# Mutating a minibinder against a UxaA family hydrolase

The target was a UxaA family hydrolase from Variovorax.

Target sequence: MKRSIRLAAEDNVAIAFEEIVPDDWVECASIALRASSLVPFGHKIALVDIPKGQPVFRYGVPIGFTLSDVPSGAHVHSHNLCTYFLDHQ

Starting binder: MKDFENMSAEEAAELIKDFRKRYKKSGDYEEESMEEIFNFALDIGEKKDSKELIKYAKEVLDEIRQ

Here is the predicted structure of the unmutated complex.
């Protein structure tokens, strides 16, 4: 079972604590979910289905919005997330 | 692993150092994975009001950029 960490309870993504490949079982807190795509170490994995245009929360803060429907267990990165983080430049 | 928000500042710092150690040990992962980890560390430093963690994360990000 692969490990991930959720930073805050309201987050809809977790941080991969090891490389995750499709069909891996991923643990986050007490929840188990099935990975649907490759998620590199340190990247975000969707904990729930996130419809197109919805915010992604990391540590309780909306960091951006999805560019497409993102199913649970999918990699969340620049291909499907547009970040707000002008403050992090 | 428990939710990060329930960790102390010291536990949080140990987690971030562990992330960096694992990344360096693997050696194969791309620069974007390192940037994700340390952008994540900046968020943590801001949320926990830790200037030390913010400074650490910025130093690592500067190292990654070149």
């Amino acid at each position: 079972m692969k490990r991930s960490i959720r930073l805050a309870a309201e987050d809809n993504v977790a941080i991969a604590f090891e490389e995750i490949v499709p069909d891996d079982w991923v643990e986050c807190a007490s929840i188990a979910l099935r990975a649907s795509s490759l998620v590199p170490f340190g990247h975000k994995i969707a904990l729930v289905d996130i419809p197109k245009g919805q915010p992604v929360f990391r540590y309780g803060v909306p960091i951006g919005f999805t560019l497409s429907d993102v199913p649970s267990g999918a990699h969340v990165h620049s291909h499907n997330l547009c970040t707000y983080f002008l403050d992090h430049q | 692993m428990k939710d990060f928000e329930n960790m102390s500042a010291e536990e949080a710092a140990e987690l971030i150092k562990d992330f960096r150690k694992r990344y360096k040990k693997s050696g194969d992962y791309e620069e974007e994975s390192m940037e994700e980890i340390f952008n994540f560390a900046l968020d943590i430093g801001e949320k926990k009001d830790s200037k030390e963690l913010i400074k650490y994360a910025k130093e690592v990000l500067d190292e990654i950029r070149q």

All structures and binding effects described here were predicted by computation, not measured in a laboratory.

Candidate 1. K2→M, D3→V, E5→A and Y29→I in the starting binder, the first template: probably a neutral change in predicted binding. Binder D3 had formed a salt bridge with target R6, and binder Y29 had rested against target F41. The candidate could not be placed reliably on the target, so the fate of these contacts was unknown. The template was kept.

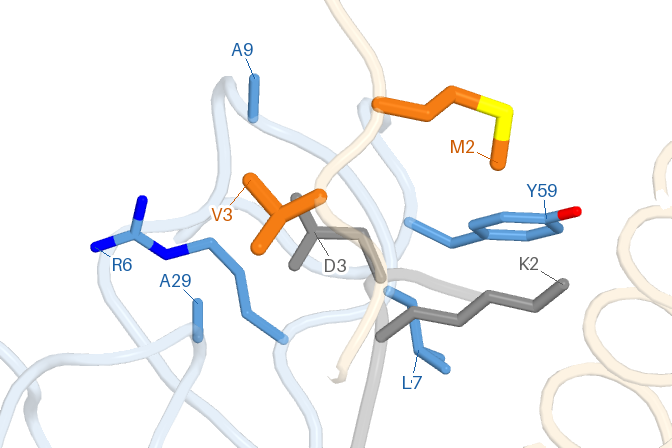
D3→V and K2→M, with old side chains in gray, new ones in orange, and target R6, L7, A9, A29 and Y59 in blue. Each close-up shows one of several predicted models, with close polar atoms joined by dashes; the description keeps to bonds found in a majority of the models.

Candidate 2. Note on D3→N, D18→E, E36→R and E46→S: predicted binding went down. Binder D3 and E36 had paired with target R6 and R58, respectively. Removing the first charge and reversing the second plausibly cost attraction to these arginines, though there was no dependable pose to confirm it.

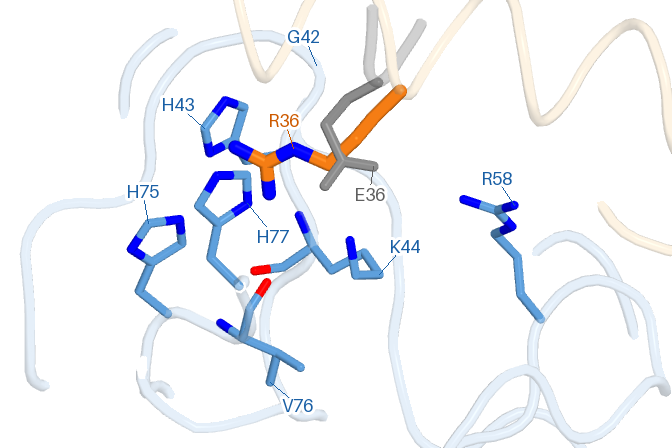
E36→R laid onto the template's pose, near target H43, K44, R58 and H77.

Candidate 3. With D3→E, E30→D and E36→L, the binder was expected to bind about equally well. Leucine could not preserve the salt bridge from binder E36 to target R58, which suggested that this pairing was dispensable. The new contacts were uncertain, and the mutations were set aside.

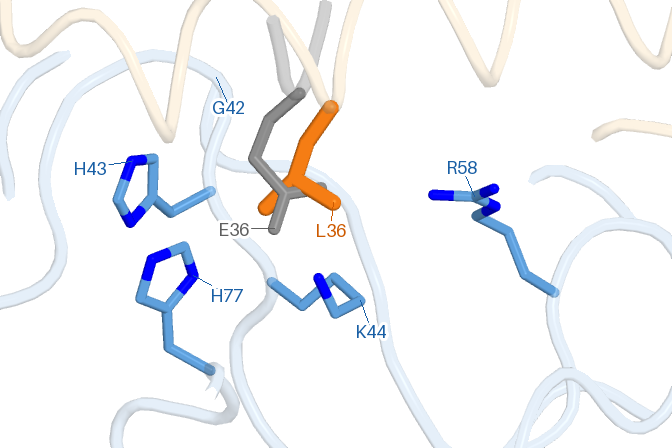
E36→L laid onto the template's pose, near target H43, K44 and R58.

Candidate 4. D18→E alone: probably neutral, according to the prediction. In the binder's first helix, D18 had only grazed target F17, whereas the longer glutamate reached target R3 and formed a salt bridge. Exposed charge pairs compete with water, which may explain the lack of benefit. The template stood.

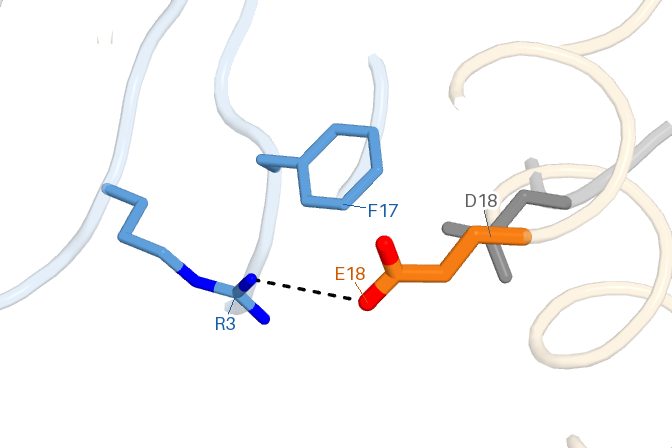
D18→E beside target R3 and F17.

Candidate 5. Note on D3→A, E32→D and S33→R: computed binding fell. Alanine removed the charge that had paired with target R6. In the binder's second helix, E32 had lacked a steady partner and S33 had just brushed target H43. A bulky, positive arginine may have suited that area poorly, but without a trustworthy pose the cause stayed open.

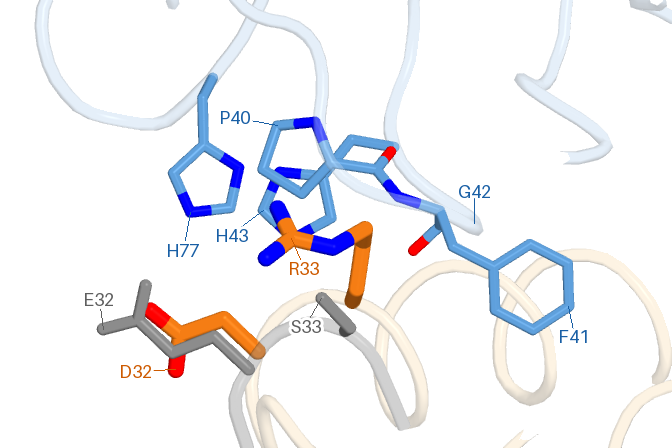
S33→R and E32→D laid onto the template's pose, near target F41, G42, H43 and H77.

Candidate 6. When M1→F was made, the binder was predicted to bind about as well as before. Binder M1 had lain against target F17. Phenylalanine kept that contact, reached target R3 and I5, and formed a backbone hydrogen bond with target A29. The broader contact brought no evident gain, and the mutation was dropped.

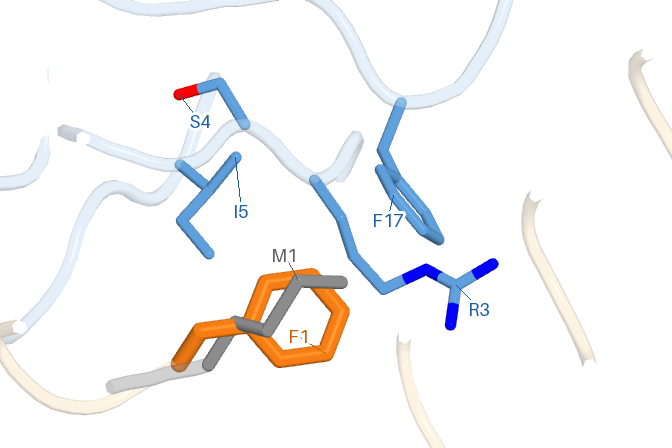
M1→F with target R3, S4, I5 and F17.

Candidate 7. D18→E, Y23→M and E32→D: probably a better binder, by prediction. Binder E18 again paired with target R3, and M23 took over the tyrosine's packing against target F41. Unlike the old glutamate, binder D32 formed a salt bridge with target R58. Binder S33 also gained a hydrogen bond to that arginine, and binder M34 met target G42. Since D18→E alone had been neutral, the gain presumably needed one or both of the others. This became the template.

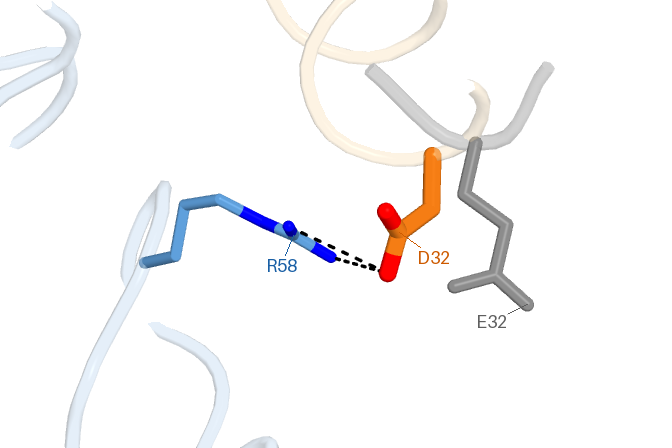
E32→D beside target R58, with the old binder laid onto the new pose.

Candidate 8. Note on M23→D: predicted binding dropped sharply. Binder M23 had packed against target F41, as tyrosine had before it. No reliable pose emerged, but the single mutation implicated this position. A short, charged aspartate is costly to shield from water and was probably a poor neighbor for the nonpolar ring.

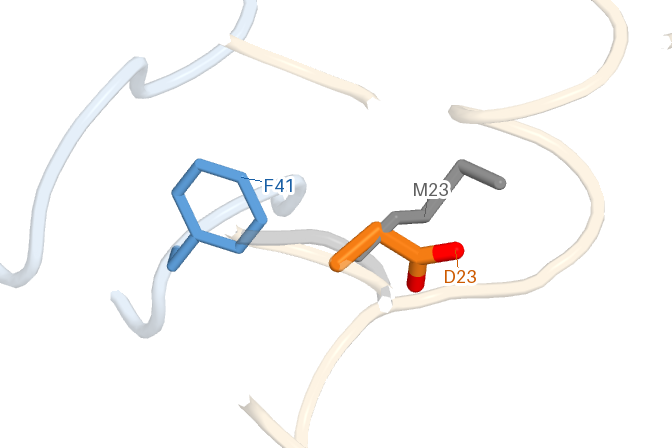
M23→D beside target F41.

Candidate 9. With R22→Y, D32→L and E36→F, the binder was expected to bind far worse. Binder R22 had touched target F41 and hydrogen-bonded to the backbone of target F17, while binder D32 had paired with target R58 and binder E36 had leaned on target Y59. Lost polar contacts or poorly fitting rings could have been responsible, but the candidate's placement was too uncertain to tell.

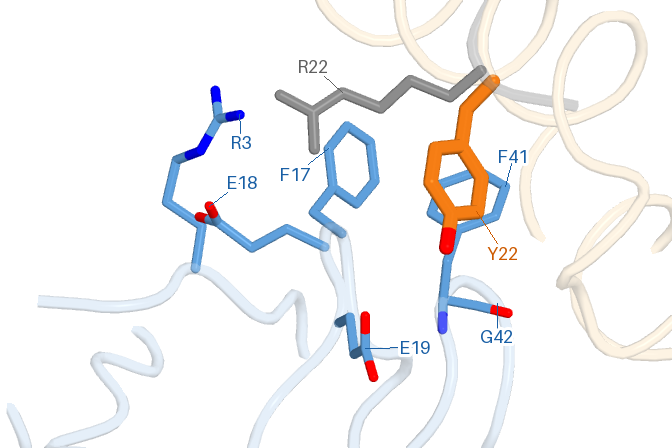
R22→Y laid onto the template's pose, near target R3, F17 and F41.

Candidate 10. S26→R, E30→K, D32→E and N39→E: probably a worse binder in the model. The pose shifted. Binder R26 kept contact with target F41 and added a salt bridge to target E19, but K30 lost the glutamate's contacts with target H43, K44 and H77. Binder positions 32 and 33 also gave up their bonds to target R58. Together, these losses may have outweighed the gains.

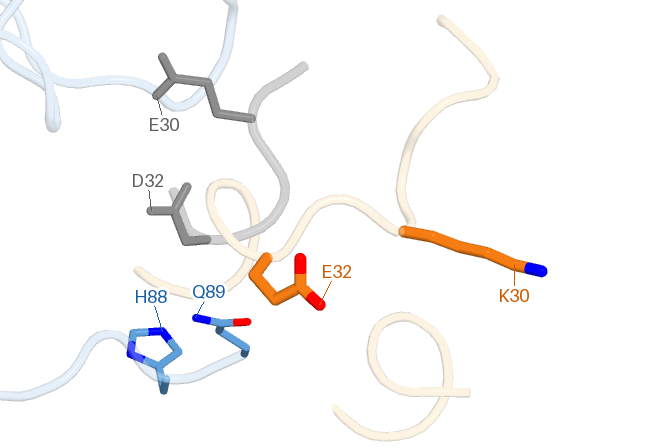
E30→K and D32→E with target H88 and Q89, the old binder laid onto the new pose.

Candidate 11. Note on E30→K alone: predicted binding stayed about level. The lysine again lost the salt bridge to target K44 and the hydrogen bond to target H77, while binder D3 and F4 gained contacts along target R6 and L7, perhaps compensating. This reversal by itself therefore did not account for candidate 10. The template was unchanged.

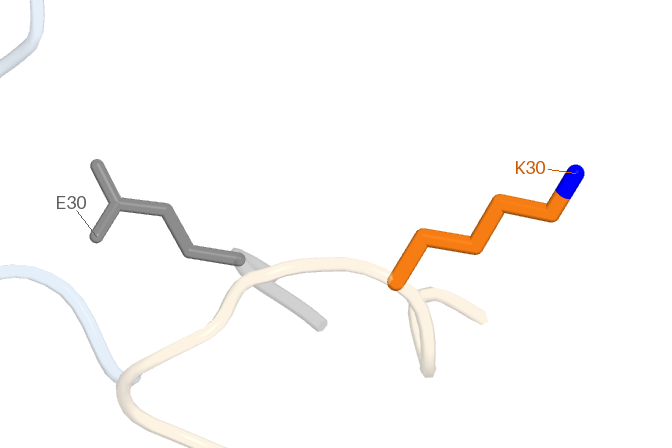
E30→K, with the old binder laid onto the new pose and no target residue near enough to draw.

Candidate 12. Given E18→D, F19→M, E30→D and N39→M, the binder was predicted to bind about equally well. Binder M19 covered target F17 and F41 as phenylalanine had, and binder D30 still paired with target K44. Salt bridges to target R3 and R58 disappeared, possibly offset by contacts from binder D3 and F4. Nothing was carried forward.

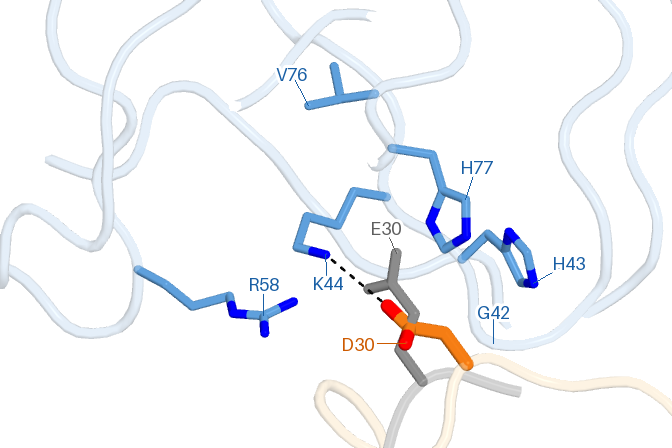
E30→D among target H43, K44, R58 and H77.

Candidate 13. L15→F, R22→L, E30→K and F40→H: probably a weaker binder, as computed. Binder F15 added contact with target I5, which binder position 40 no longer reached. Binder L22 lay against target F17 and F41 but lacked arginine's side-chain hydrogen bond. Because E30→K had been tolerated alone, suspicion fell on the other mutations or the combination.

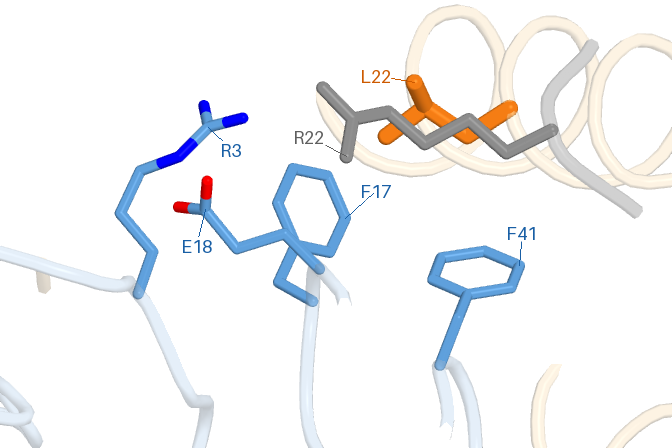
R22→L with target R3, F17, E18 and F41.

Candidate 14. Note on M1→A, F19→L, D32→E and F40→Y: modelled binding held roughly steady. Binder A1 touched only target A29, having lost methionine's wider packing, and binder E32 let go of target R58. Binder L19 still covered target F17 and F41, and binder Y40 stayed against target L7 and Y59. Neither M1 nor D32 of the binder seemed indispensable, but the template was retained.

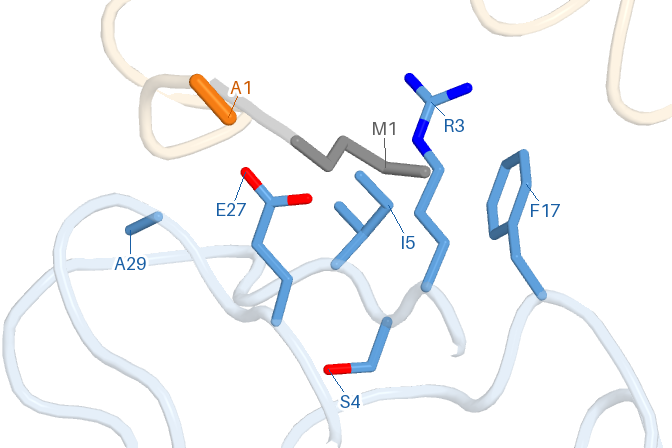
M1→A with target R3, I5, F17, E27 and A29.

Candidate 15. Once R22→G, M23→Y, D28→E and D32→E were made, the binder was expected to bind worse. Binder G22 and Y23 only skimmed target F41, and binder E32 scarcely reached target R58. Glycine removes a side chain and tends to destabilize helices, so looser packing around target F41 was a reasonable explanation, though no mutation was isolated.

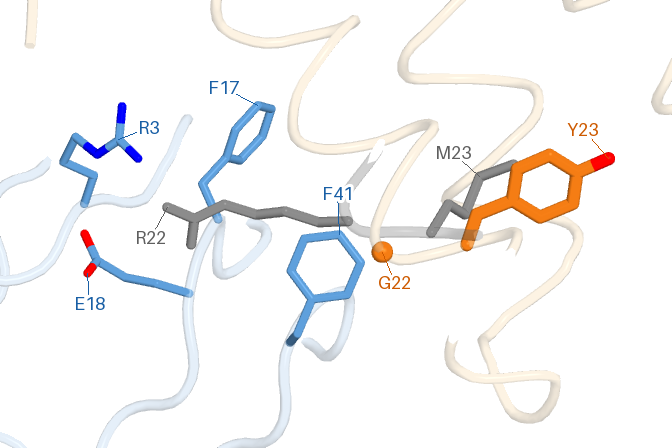
R22→G and M23→Y with target R3, F17, E18 and F41.

Candidate 16. F40→A: probably a far better binder, by prediction. In the second helix, binder F40 had contacted target I5, L7 and Y59, and alanine kept only the last. Binder F4 now packed against target L7 and formed a backbone hydrogen bond with target R6, which binder D3 also touched. Removing the ring may have let the binder's N-terminal loop settle more comfortably. Those loop contacts had also appeared in candidates that kept a ring here and did not improve, so they were not a full explanation. This became the template.

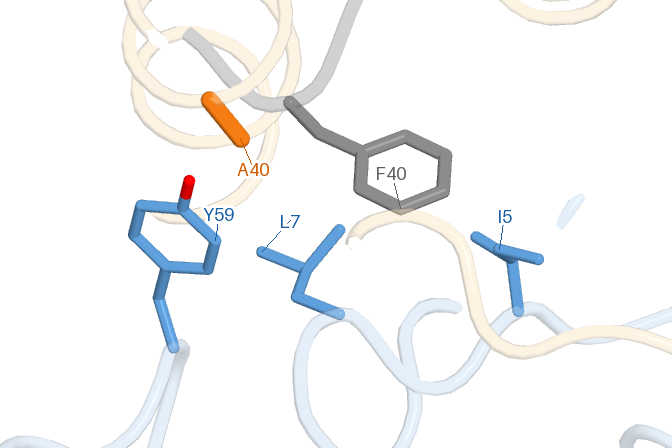
F40→A with target I5, L7 and Y59.

Candidate 17. Note on E5→Q, M23→A, E31→K and M34→L: predicted binding stayed put, as did the template. Binder position 5 traded contacts along target L7 to A9 for a hydrogen bond to target Y59, and shed a negative charge near target E10. Binder positions 31 and 34 lost steady contact. Binder A23 still touched target F41, suggesting that aspartate's problem in candidate 8 had been charge more than size.

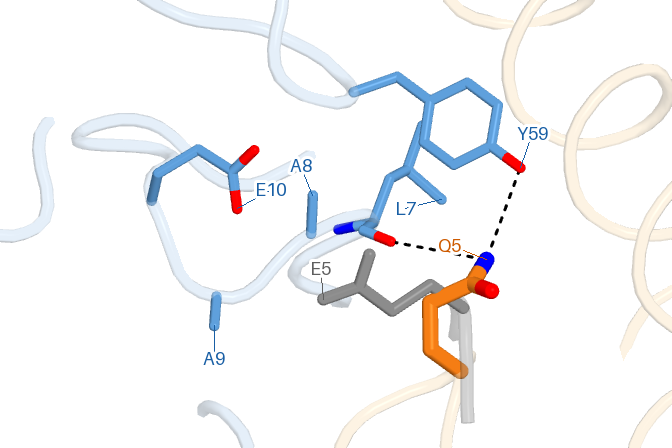
E5→Q with target L7, A8, A9, E10 and Y59.

Candidate 18. With F4→L, F19→M, R22→K and E31→K, the binder was predicted to bind better. Binder L4 preserved the contacts with target I5, R6 and L7, while binder M19 and K22 remained against target F17 and F41. Binder K31 abandoned target H43, K44 and H77, which binder E30 now engaged, and binder Y29 and E30 gained contacts with target G42. This rearrangement may have helped, though no single mutation could be credited. The candidate became the template.

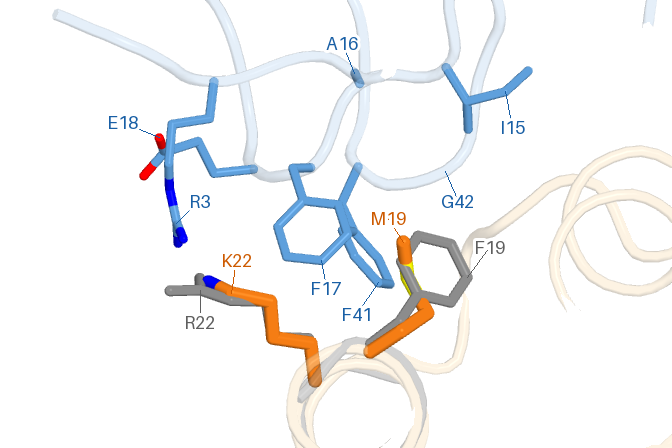
R22→K and F19→M with target R3, I15, F17 and F41.

Candidate 19. S33→D: probably a worse binder in the prediction. Binder S33 had packed against target I15 and hydrogen-bonded to target R58. Aspartate formed salt bridges with target K44 and R58, but binder E30 lost its own bridge to that lysine, and binder Y29 left target G42. The new charge apparently competed with an existing partner, and may also have been costly to bury.

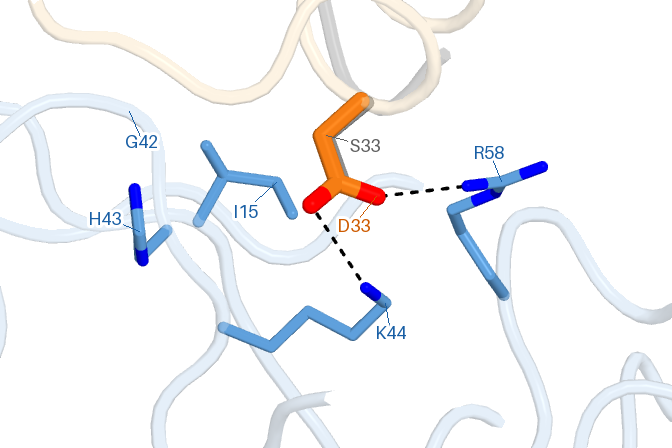
S33→D with target I15, G42, H43, K44 and R58.

Candidate 18 was the best design overall, with a confidently modelled interface and far better predicted binding than the start. It carried F4→L, D18→E, F19→M, R22→K, Y23→M, E31→K, E32→D and F40→A.

Final sequence: MKDLENMSAEEAAELIKEMRKKMKKSGDYEKDSMEEIFNAALDIGEKKDSKELIKYAKEVLDEIRQ

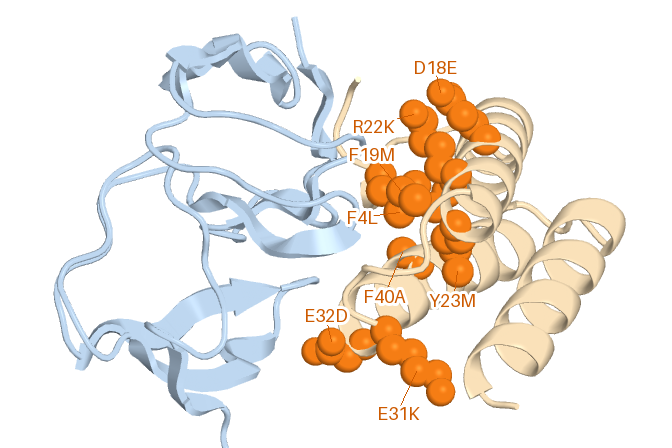
The final complex, with the target pale blue, the binder pale orange, and side chains that differ from the start as orange spheres.

The predictions most clearly favored a small side chain at binder position 40, beside target Y59, with a hydrophobic residue at binder position 4 and the N-terminal backbone hydrogen-bonded along target R6 and L7. They also favored nonpolar cover for target F17 and F41 from binder positions 15, 19 and 23, with some freedom in size. At binder position 22, the better designs had arginine or lysine, whose long stems packed against those rings, although alternatives were tried only alongside other mutations.

On the polar side, the favored design placed acidic binder residues 18, 30 and 32 opposite target R3, K44 and R58, respectively, with a small, neutral serine at binder position 33. None of those salt bridges appeared essential. The predictions argued against aspartate at binder positions 23 and 33 and against keeping a bulky ring at 40, even where it meant fewer salt bridges or less direct packing.